Reading a nanobody interface on a DUF1893 protein

The surface this nanobody covers consists of a strand, the loop that follows it and one face of a neighboring helix, with charged residues bordering hydrophobic ones. It belongs to a DUF1893 domain-containing protein from Haliovirga abyssi, and the sequence shown may be a single domain of that protein. All structures and outcomes here are computed predictions, untested by experiment.

Target sequence: MQDTMRILKNNEIIFRSRKKWIYPLFDAEIFIEKFNLNTEEIEIEDKIIGKAAAAFIIKMNVKKIYAHLLSELAKELLEKYNIEYKYDKIVKRINCKTEELFNKEDDVEKIVKILKERVKEN

Starting nanobody: QVQLVESGGGSVQAGGSLRLSCVASGDTSRDFPMGWFRQAPGKEREGVAALPLGFGGTYYADSVKGRFTVSLDNAKNTVYLQMNSLKPEDTALYYCAASRVYTVDDPLDFENSYWGQGTQVTVSA

Predicted starting complex, target first:
């Protein structure tokens, strides 16, 4: 349970991270691009998927996710984009600033752009 | 399956240099992180240097930074470890490894890996 995020292919873990917040997904994007992975053949497993994380996953064209904790806001966005998902626990909102910031924003490109800008500024 | 064969080990005086080689064969897709590990008698195996392909650059244990350089020759499927300014505490059996799992926050974590048989490096005072 030290991992916060994993990528699986053929039921085998091929990428893992213990970083927090959105940072594992940024690294996953680089990993997917560098190795030219077929995003329809991989699954992202993450401890916590809120709306920001869901938008990032959609932007990466990943079609299957497993969230240990999923927000209703994330679930709605995932359904809109036909992402296969499962979860252990669901809540109305994840208690974090990005969930509050994007609660009424459904434009995936805009969400990802804002996330990338915030990471660069820090 | 991937097979790894190390070579280039030997005995050297402190301050000297050695270059280790690791030739990879079999299913040698270049999708796997590659690295060097070492184990001294009575100690646990430790990471020395890694090439975690896809994230650029190289990673080194603090004890070897500035002295060791890891590199890759894709045409020969060969990973090198150039070891300079060798110290007696560098004495160990050196292993090459190829990992099927990329651990982004610890590039020297090769837990689920293919391993070579090792090559001995002995550094005299």

Residues are numbered sequentially along each chain, without an antibody numbering scheme. The target's strand runs from E12 to S17, the loop includes R18 and K19, and the helix presents D27, I30, F31, K34 and F35. Every change is made in the binder, and each design is compared with the current lead, initially the starting nanobody.

1. Problem: What do L53F + G54D in CDR2 do to the starting design?

Solution: Predicted affinity falls, and the changes are dropped. Binder L53 only grazes target F35, while G54 lies at the edge of target I30 and K34. The new design has no reliable modelled placement, so its contacts are unknown. Extra bulk or the loss of glycine's flexibility might disturb the loop.

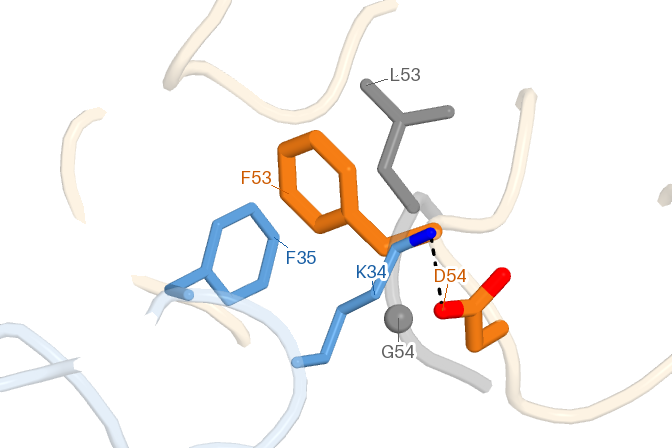
L53F + G54D near target K34 and F35, with old side chains in gray, new ones in orange and target residues in blue. Each close-up shows one of several predicted models, with close polar atoms joined by dashes; only those that persist from model to model count as bonds in the text.

2. Problem: How does F55T in CDR2 fare alongside Y102G + D105E in CDR3?

Solution: This is expected to be a weaker binder, and the lead stands. Binder F55 rests on target F15, D27, I30 and F31. Binder Y102 touches target F15 and F31 and forms backbone hydrogen bonds with I14 and R16, while binder D105 pairs with target R18. No dependable pose emerges, plausibly because aromatic cover is stripped from the hydrophobic patch.

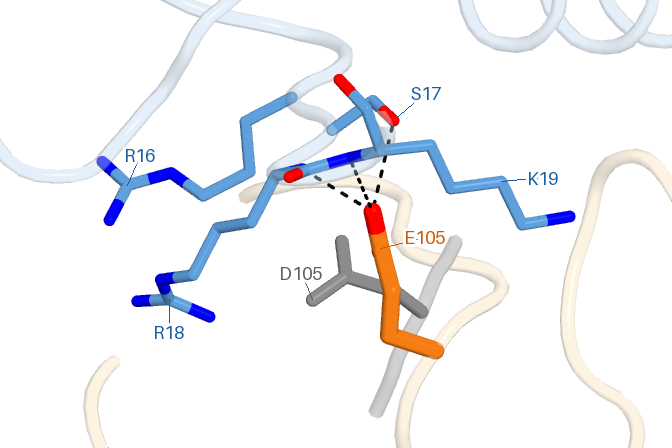
D105E beside target R16, S17, R18 and K19.

3. Problem: What follows from F55N + V101Y?

Solution: A large predicted loss follows, so neither is kept. Binder V101 fits against target I13, F15 and R16, where tyrosine may be too bulky, and asparagine is a polar substitute for the F55 ring. With the pose uncertain, neither explanation can be confirmed.

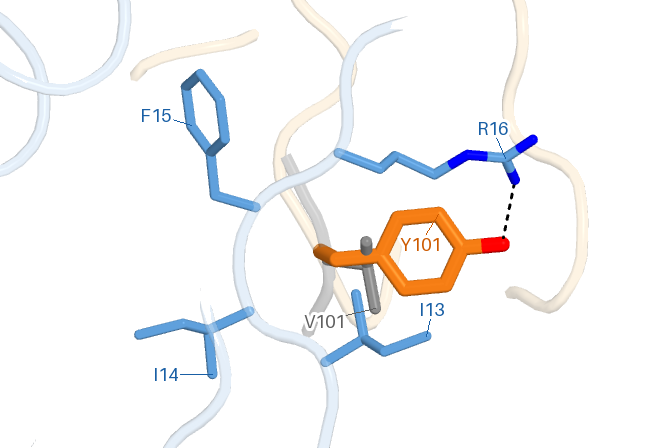
V101Y along target I13, I14, F15 and R16.

4. Problem: What is the effect of F55R + R100F + D106Y?

Solution: Predicted affinity falls sharply, and the lead is unchanged. The design puts a charge where binder F55 meets hydrophobic residues, removes the salt bridge from binder R100 to target E12, and enlarges binder D106 at the fringe of target R18. It cannot be placed with confidence, and the responsible change is unclear.

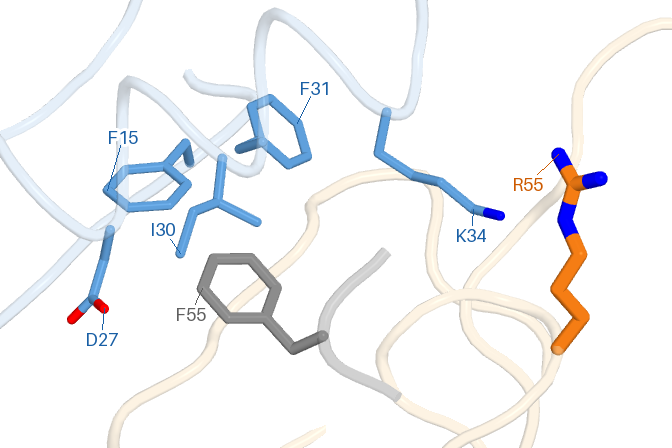
F55R, overlaid on the earlier pose, near target F15, D27, I30, F31 and K34.

5. Problem: How does D31F in CDR1 combine with R100T in CDR3?

Solution: The pair gives a large predicted gain and becomes the current lead. Binder position 31 stops contacting target F35 steadily, and T100 merely brushes target I13 and I14. Instead, binder R30 takes over the salt bridge to target E12, and binder F32 settles on target I14 and F31. The gain probably comes from this repositioning of CDR1, even though binder D105 and D109 lose their salt bridges to target R18.

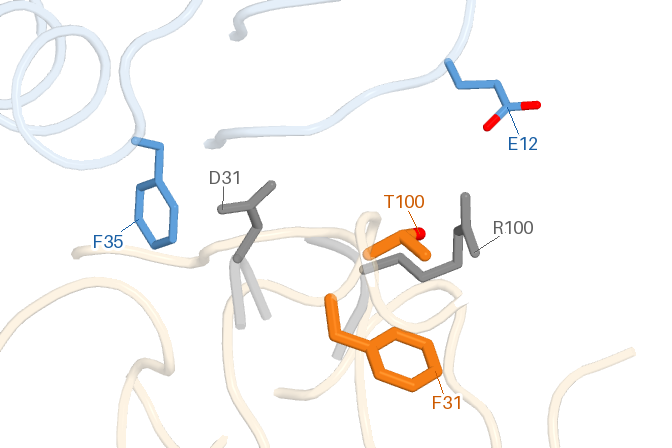
D31F + R100T with target E12 and F35.

6. Problem: What happens with T103Q + V104D in CDR3?

Solution: Predicted affinity holds about level, so the lead stays. Binder Q103 leans on target R16 as threonine does. Binder D104 keeps valine's backbone hydrogen bond to target R16, and adds a hydrogen bond to S17 and a salt bridge to K19. Repulsion from target D27, and the loss of the bridge between binder R30 and target E12, may cancel these additions.

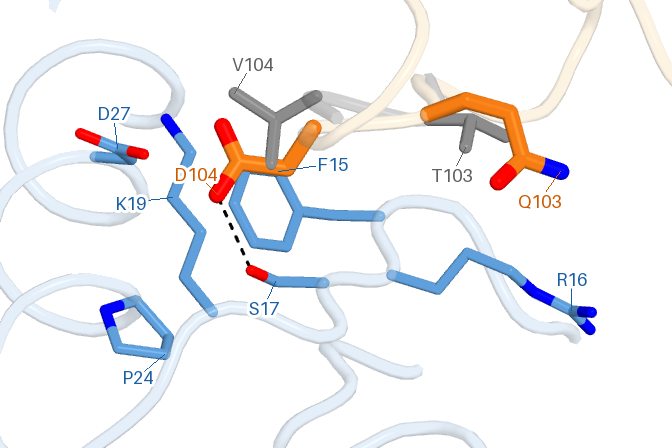
T103Q + V104D among target F15, R16, S17, K19 and D27.

7. Problem: Where do R30Y + F55Y take the current lead?

Solution: They yield what is expected to be a weaker binder and are discarded. Binder Y30 cannot replace the salt bridge to target E12 and finds no stable partner. The ring at binder position 55, which in this lead lies on target K34 and F35, shifts to D27 and I30. Either difference could matter.

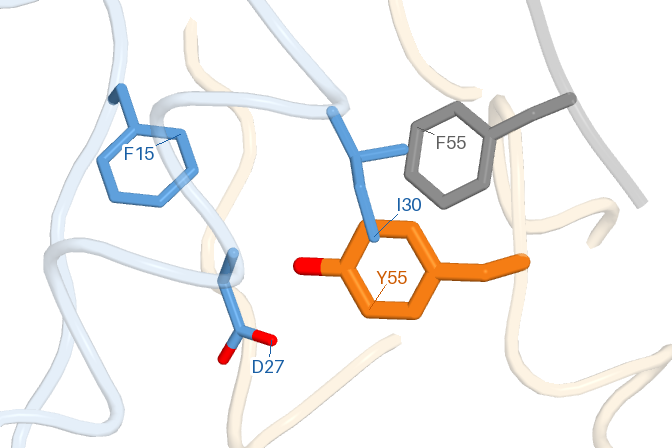
F55Y near target F15, D27 and I30, with the old binder overlaid on the new pose.

8. Problem: What results from Y102R + D105N + D106E?

Solution: The result is a large predicted loss, with no trustworthy pose, and the lead remains. Arginine seems a poor replacement for the binder Y102 ring on target F15 and F31, especially with target R16 nearby. D105N also removes a negative charge beside target R18, whereas binder D106 has no lasting contact to lose.

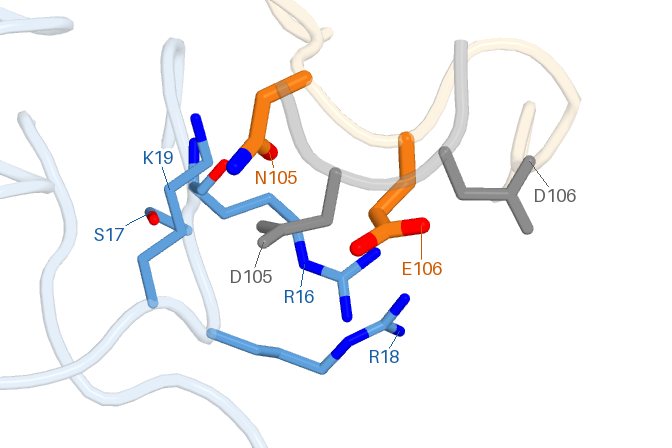
D105N + D106E, overlaid on the earlier pose, beside target R16, S17, R18 and K19.

9. Problem: How do the conservative changes F32Y + E111D perform?

Solution: Predicted affinity rises, and both are carried forward. Binder Y32 covers target I14, F31 and F35 just as phenylalanine does. The shorter binder D111 keeps the salt bridge to target R16 but no longer packs against it, and binder D109 loses a bridge to the same arginine. These contacts do not explain the gain.

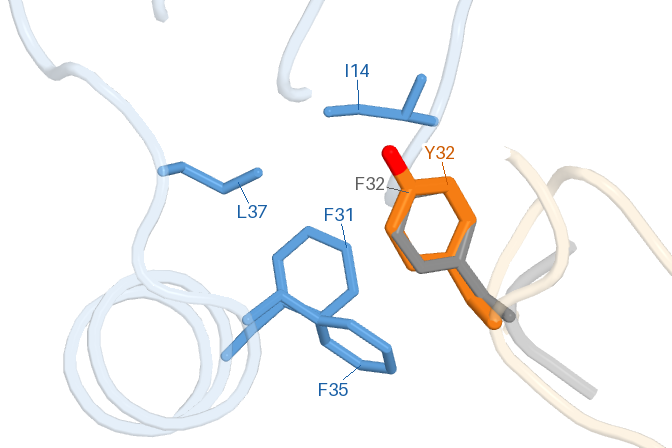
F32Y against target I14, F31, F35 and L37.

10. Problem: What comes of the charged set G54E + Y102D + D109K?

Solution: A much weaker binder is expected, and the set is dropped. No convincing pose is found. Aspartate at binder position 102 would put a charge against target F15 and F31, a likely cost. Binder K109 might also be repelled by target R18, while the effect of binder E54 near target K34 is unknown.

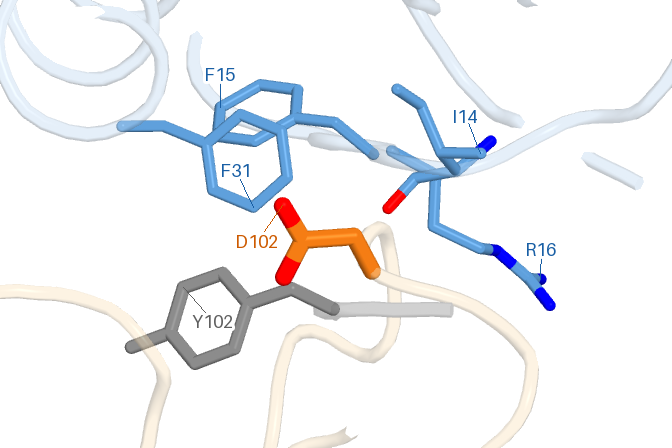
Y102D, overlaid on the earlier pose, near target I14, F15, R16 and F31.

11. Problem: How does the lead respond to G54R + T103N?

Solution: There is no clear predicted change, so the lead is retained. Binder R54 reaches target F35, which glycine does not, and N103 preserves the contact with target R16. However, binder F55 slips off target I30 and F31, suggesting that CDR2 trades one contact for another.

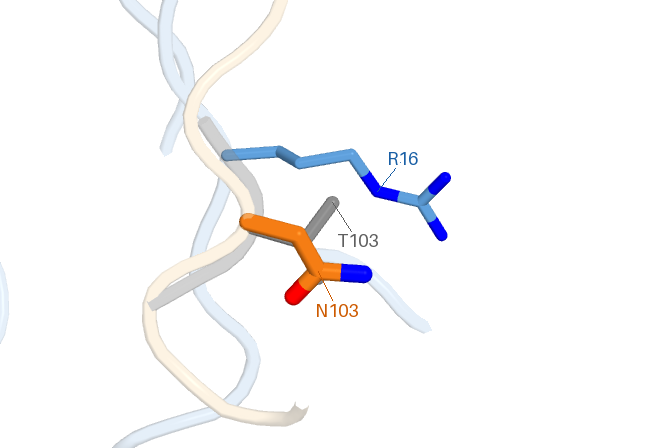
T103N next to target R16.

12. Problem: What do Y32F + T103D bring?

Solution: They bring a predicted loss and are not kept. Binder F32 retains the contacts with target I14, F31 and F35. Binder D103 adds salt bridges to target R16 and R18, while binder D105 stops packing on target S17. Exposed salt bridges often yield little because the charges must shed water, but removing the hydroxyl at binder position 32 could equally be responsible.

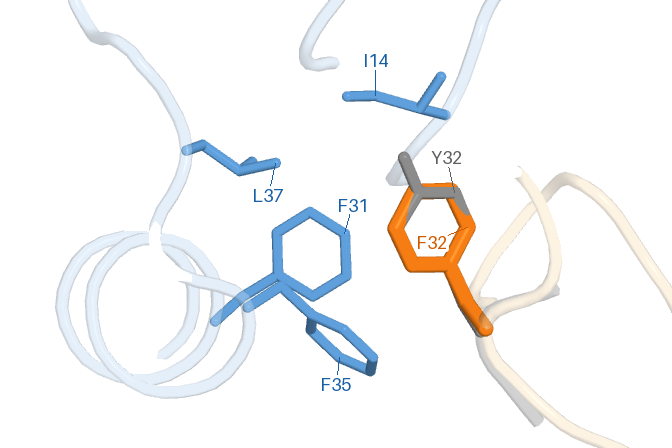
Y32F against target I14, F31, F35 and L37.

13. Problem: What is the outcome of R30K + G54R?

Solution: Predicted affinity is essentially unchanged, and the lead stays in place. Binder K30 keeps the charge but not the salt bridge to target E12, suggesting that this bridge is dispensable. Binder R54 again touches target F35 as binder F55 leaves target I30 and F31.

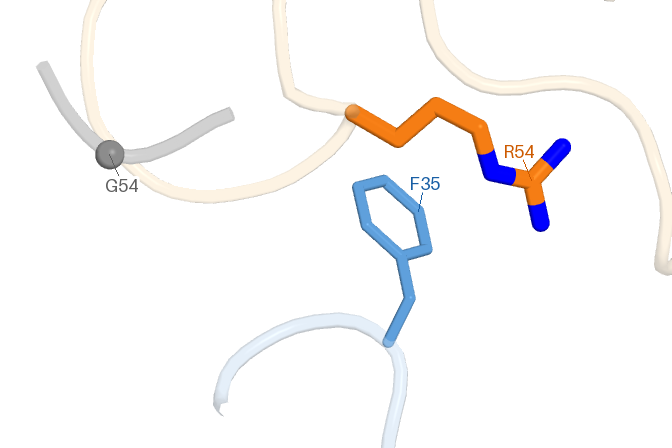
G54R beside target F35, with the old binder overlaid on the new pose.

14. Problem: How do F31E + L53P + D105E, one in each CDR, work together?

Solution: Predicted affinity drops steeply, and all are discarded. Binder E31 touches target F35, but P53 loses leucine's contact with it. Binder E105 still engages the target loop and hydrogen-bonds to S17. Meanwhile binder Y32 leaves target I14 and F31, and binder R30 releases target E12, so displacement of CDR1 is a plausible cause.

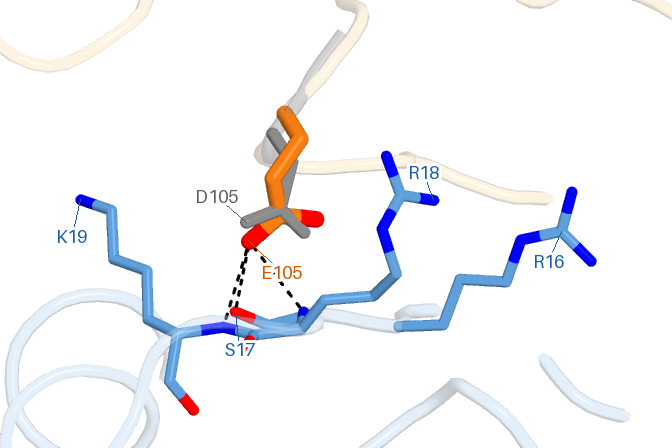
D105E beside target R16, S17, R18 and K19.

15. Problem: What happens under G54R + T103N + P107L?

Solution: This design is expected to be a stronger binder and becomes the current lead. Binder R54 lies across target K34 and F35, and N103 stays on target R16, although binder L53 leaves target F35 and binder F55 leaves target F31. Design 11 differs only in lacking P107L, which points to that change, at least in this combination. Neither residue at binder position 107 steadily touches the target, so removing proline may help by letting CDR3 adjust.

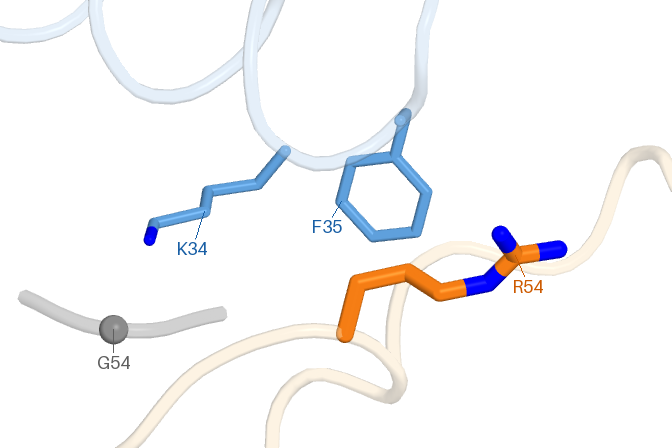
G54R beside target K34 and F35, with the old binder overlaid on the new pose.

16. Problem: What do G57S + D106N + S113A contribute?

Solution: Predicted affinity stays much the same, and they are not carried forward. None of these binder positions holds a contact before or after. Small additions elsewhere, including a hydrogen bond from binder R54 to the backbone of target K34, bring no evident benefit.

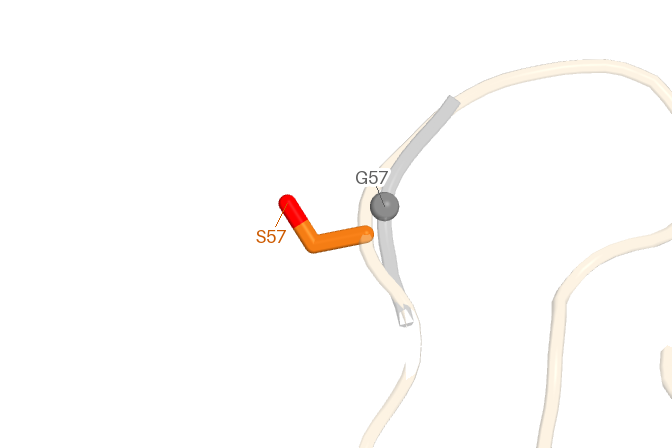
G57S, with no target residue close enough to be drawn.

17. Problem: How does the lead fare with F55S + Y102S?

Solution: A large predicted loss leaves the lead as it is. Binder F55 covers target I30, K34 and F35, and binder Y102 covers target F15 and F31. Serine can still make backbone hydrogen bonds, yet no reliable pose survives, which suggests that at least one of the rings is needed.

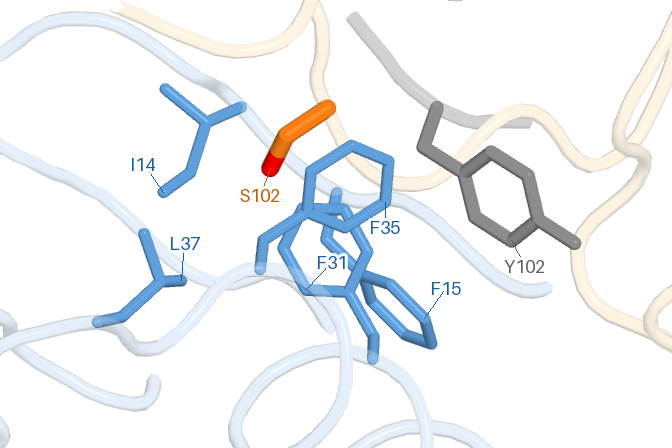
Y102S, overlaid on the earlier pose, near target I14, F15, F31, F35 and L37.

The best design overall is design 15, which carries D31F + F32Y + G54R + R100T + T103N + P107L + E111D. Its modelled interface is confident, and it is expected to be a much stronger binder than the starting nanobody.

Final nanobody: QVQLVESGGGSVQAGGSLRLSCVASGDTSRFYPMGWFRQAPGKEREGVAALPLRFGGTYYADSVKGRFTVSLDNAKNTVYLQMNSLKPEDTALYYCAASTVYNVDDLLDFDNSYWGQGTQVTVSA

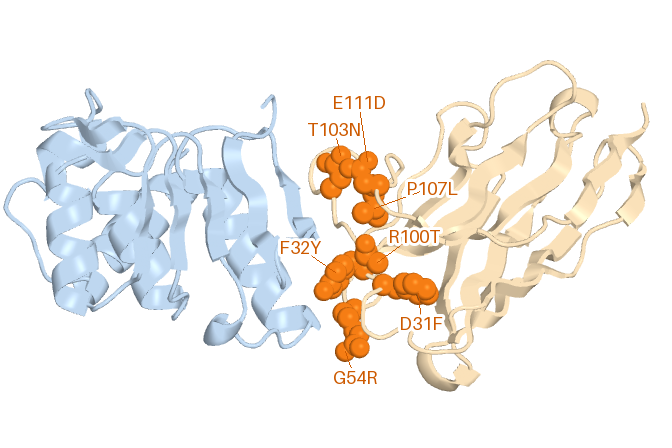
The final complex, with the target in pale blue, the binder in pale orange and side chains that differ from the start as orange spheres.

The predictions favor a binder that pairs CDR3 with the target's strand and covers the adjacent hydrophobic patch with rings. Binder Y102 and V104 supply backbone hydrogen bonds to target I14 and R16, with a compact V101 alongside. Binder Y32, F55 and Y102 together cover target I14, F15, I30, F31 and F35. Every design replacing F55 or Y102 shows a predicted loss, though each also includes other changes.

Around this core, the predictions favor aspartate at binder position 105 against the target loop, an acid at 111 facing target R16, and a neutral polar residue at 103. Arginine is accommodated at binder position 54 and leucine is preferred to proline at 107, while the bridge from binder R30 to target E12 appears optional. They argue against small or charged replacements for the rings, against changes that pull CDR1 off the patch and, more tentatively, against acids at binder position 54 or replacing L53. Extra salt bridges at the rim are no assurance of higher predicted affinity.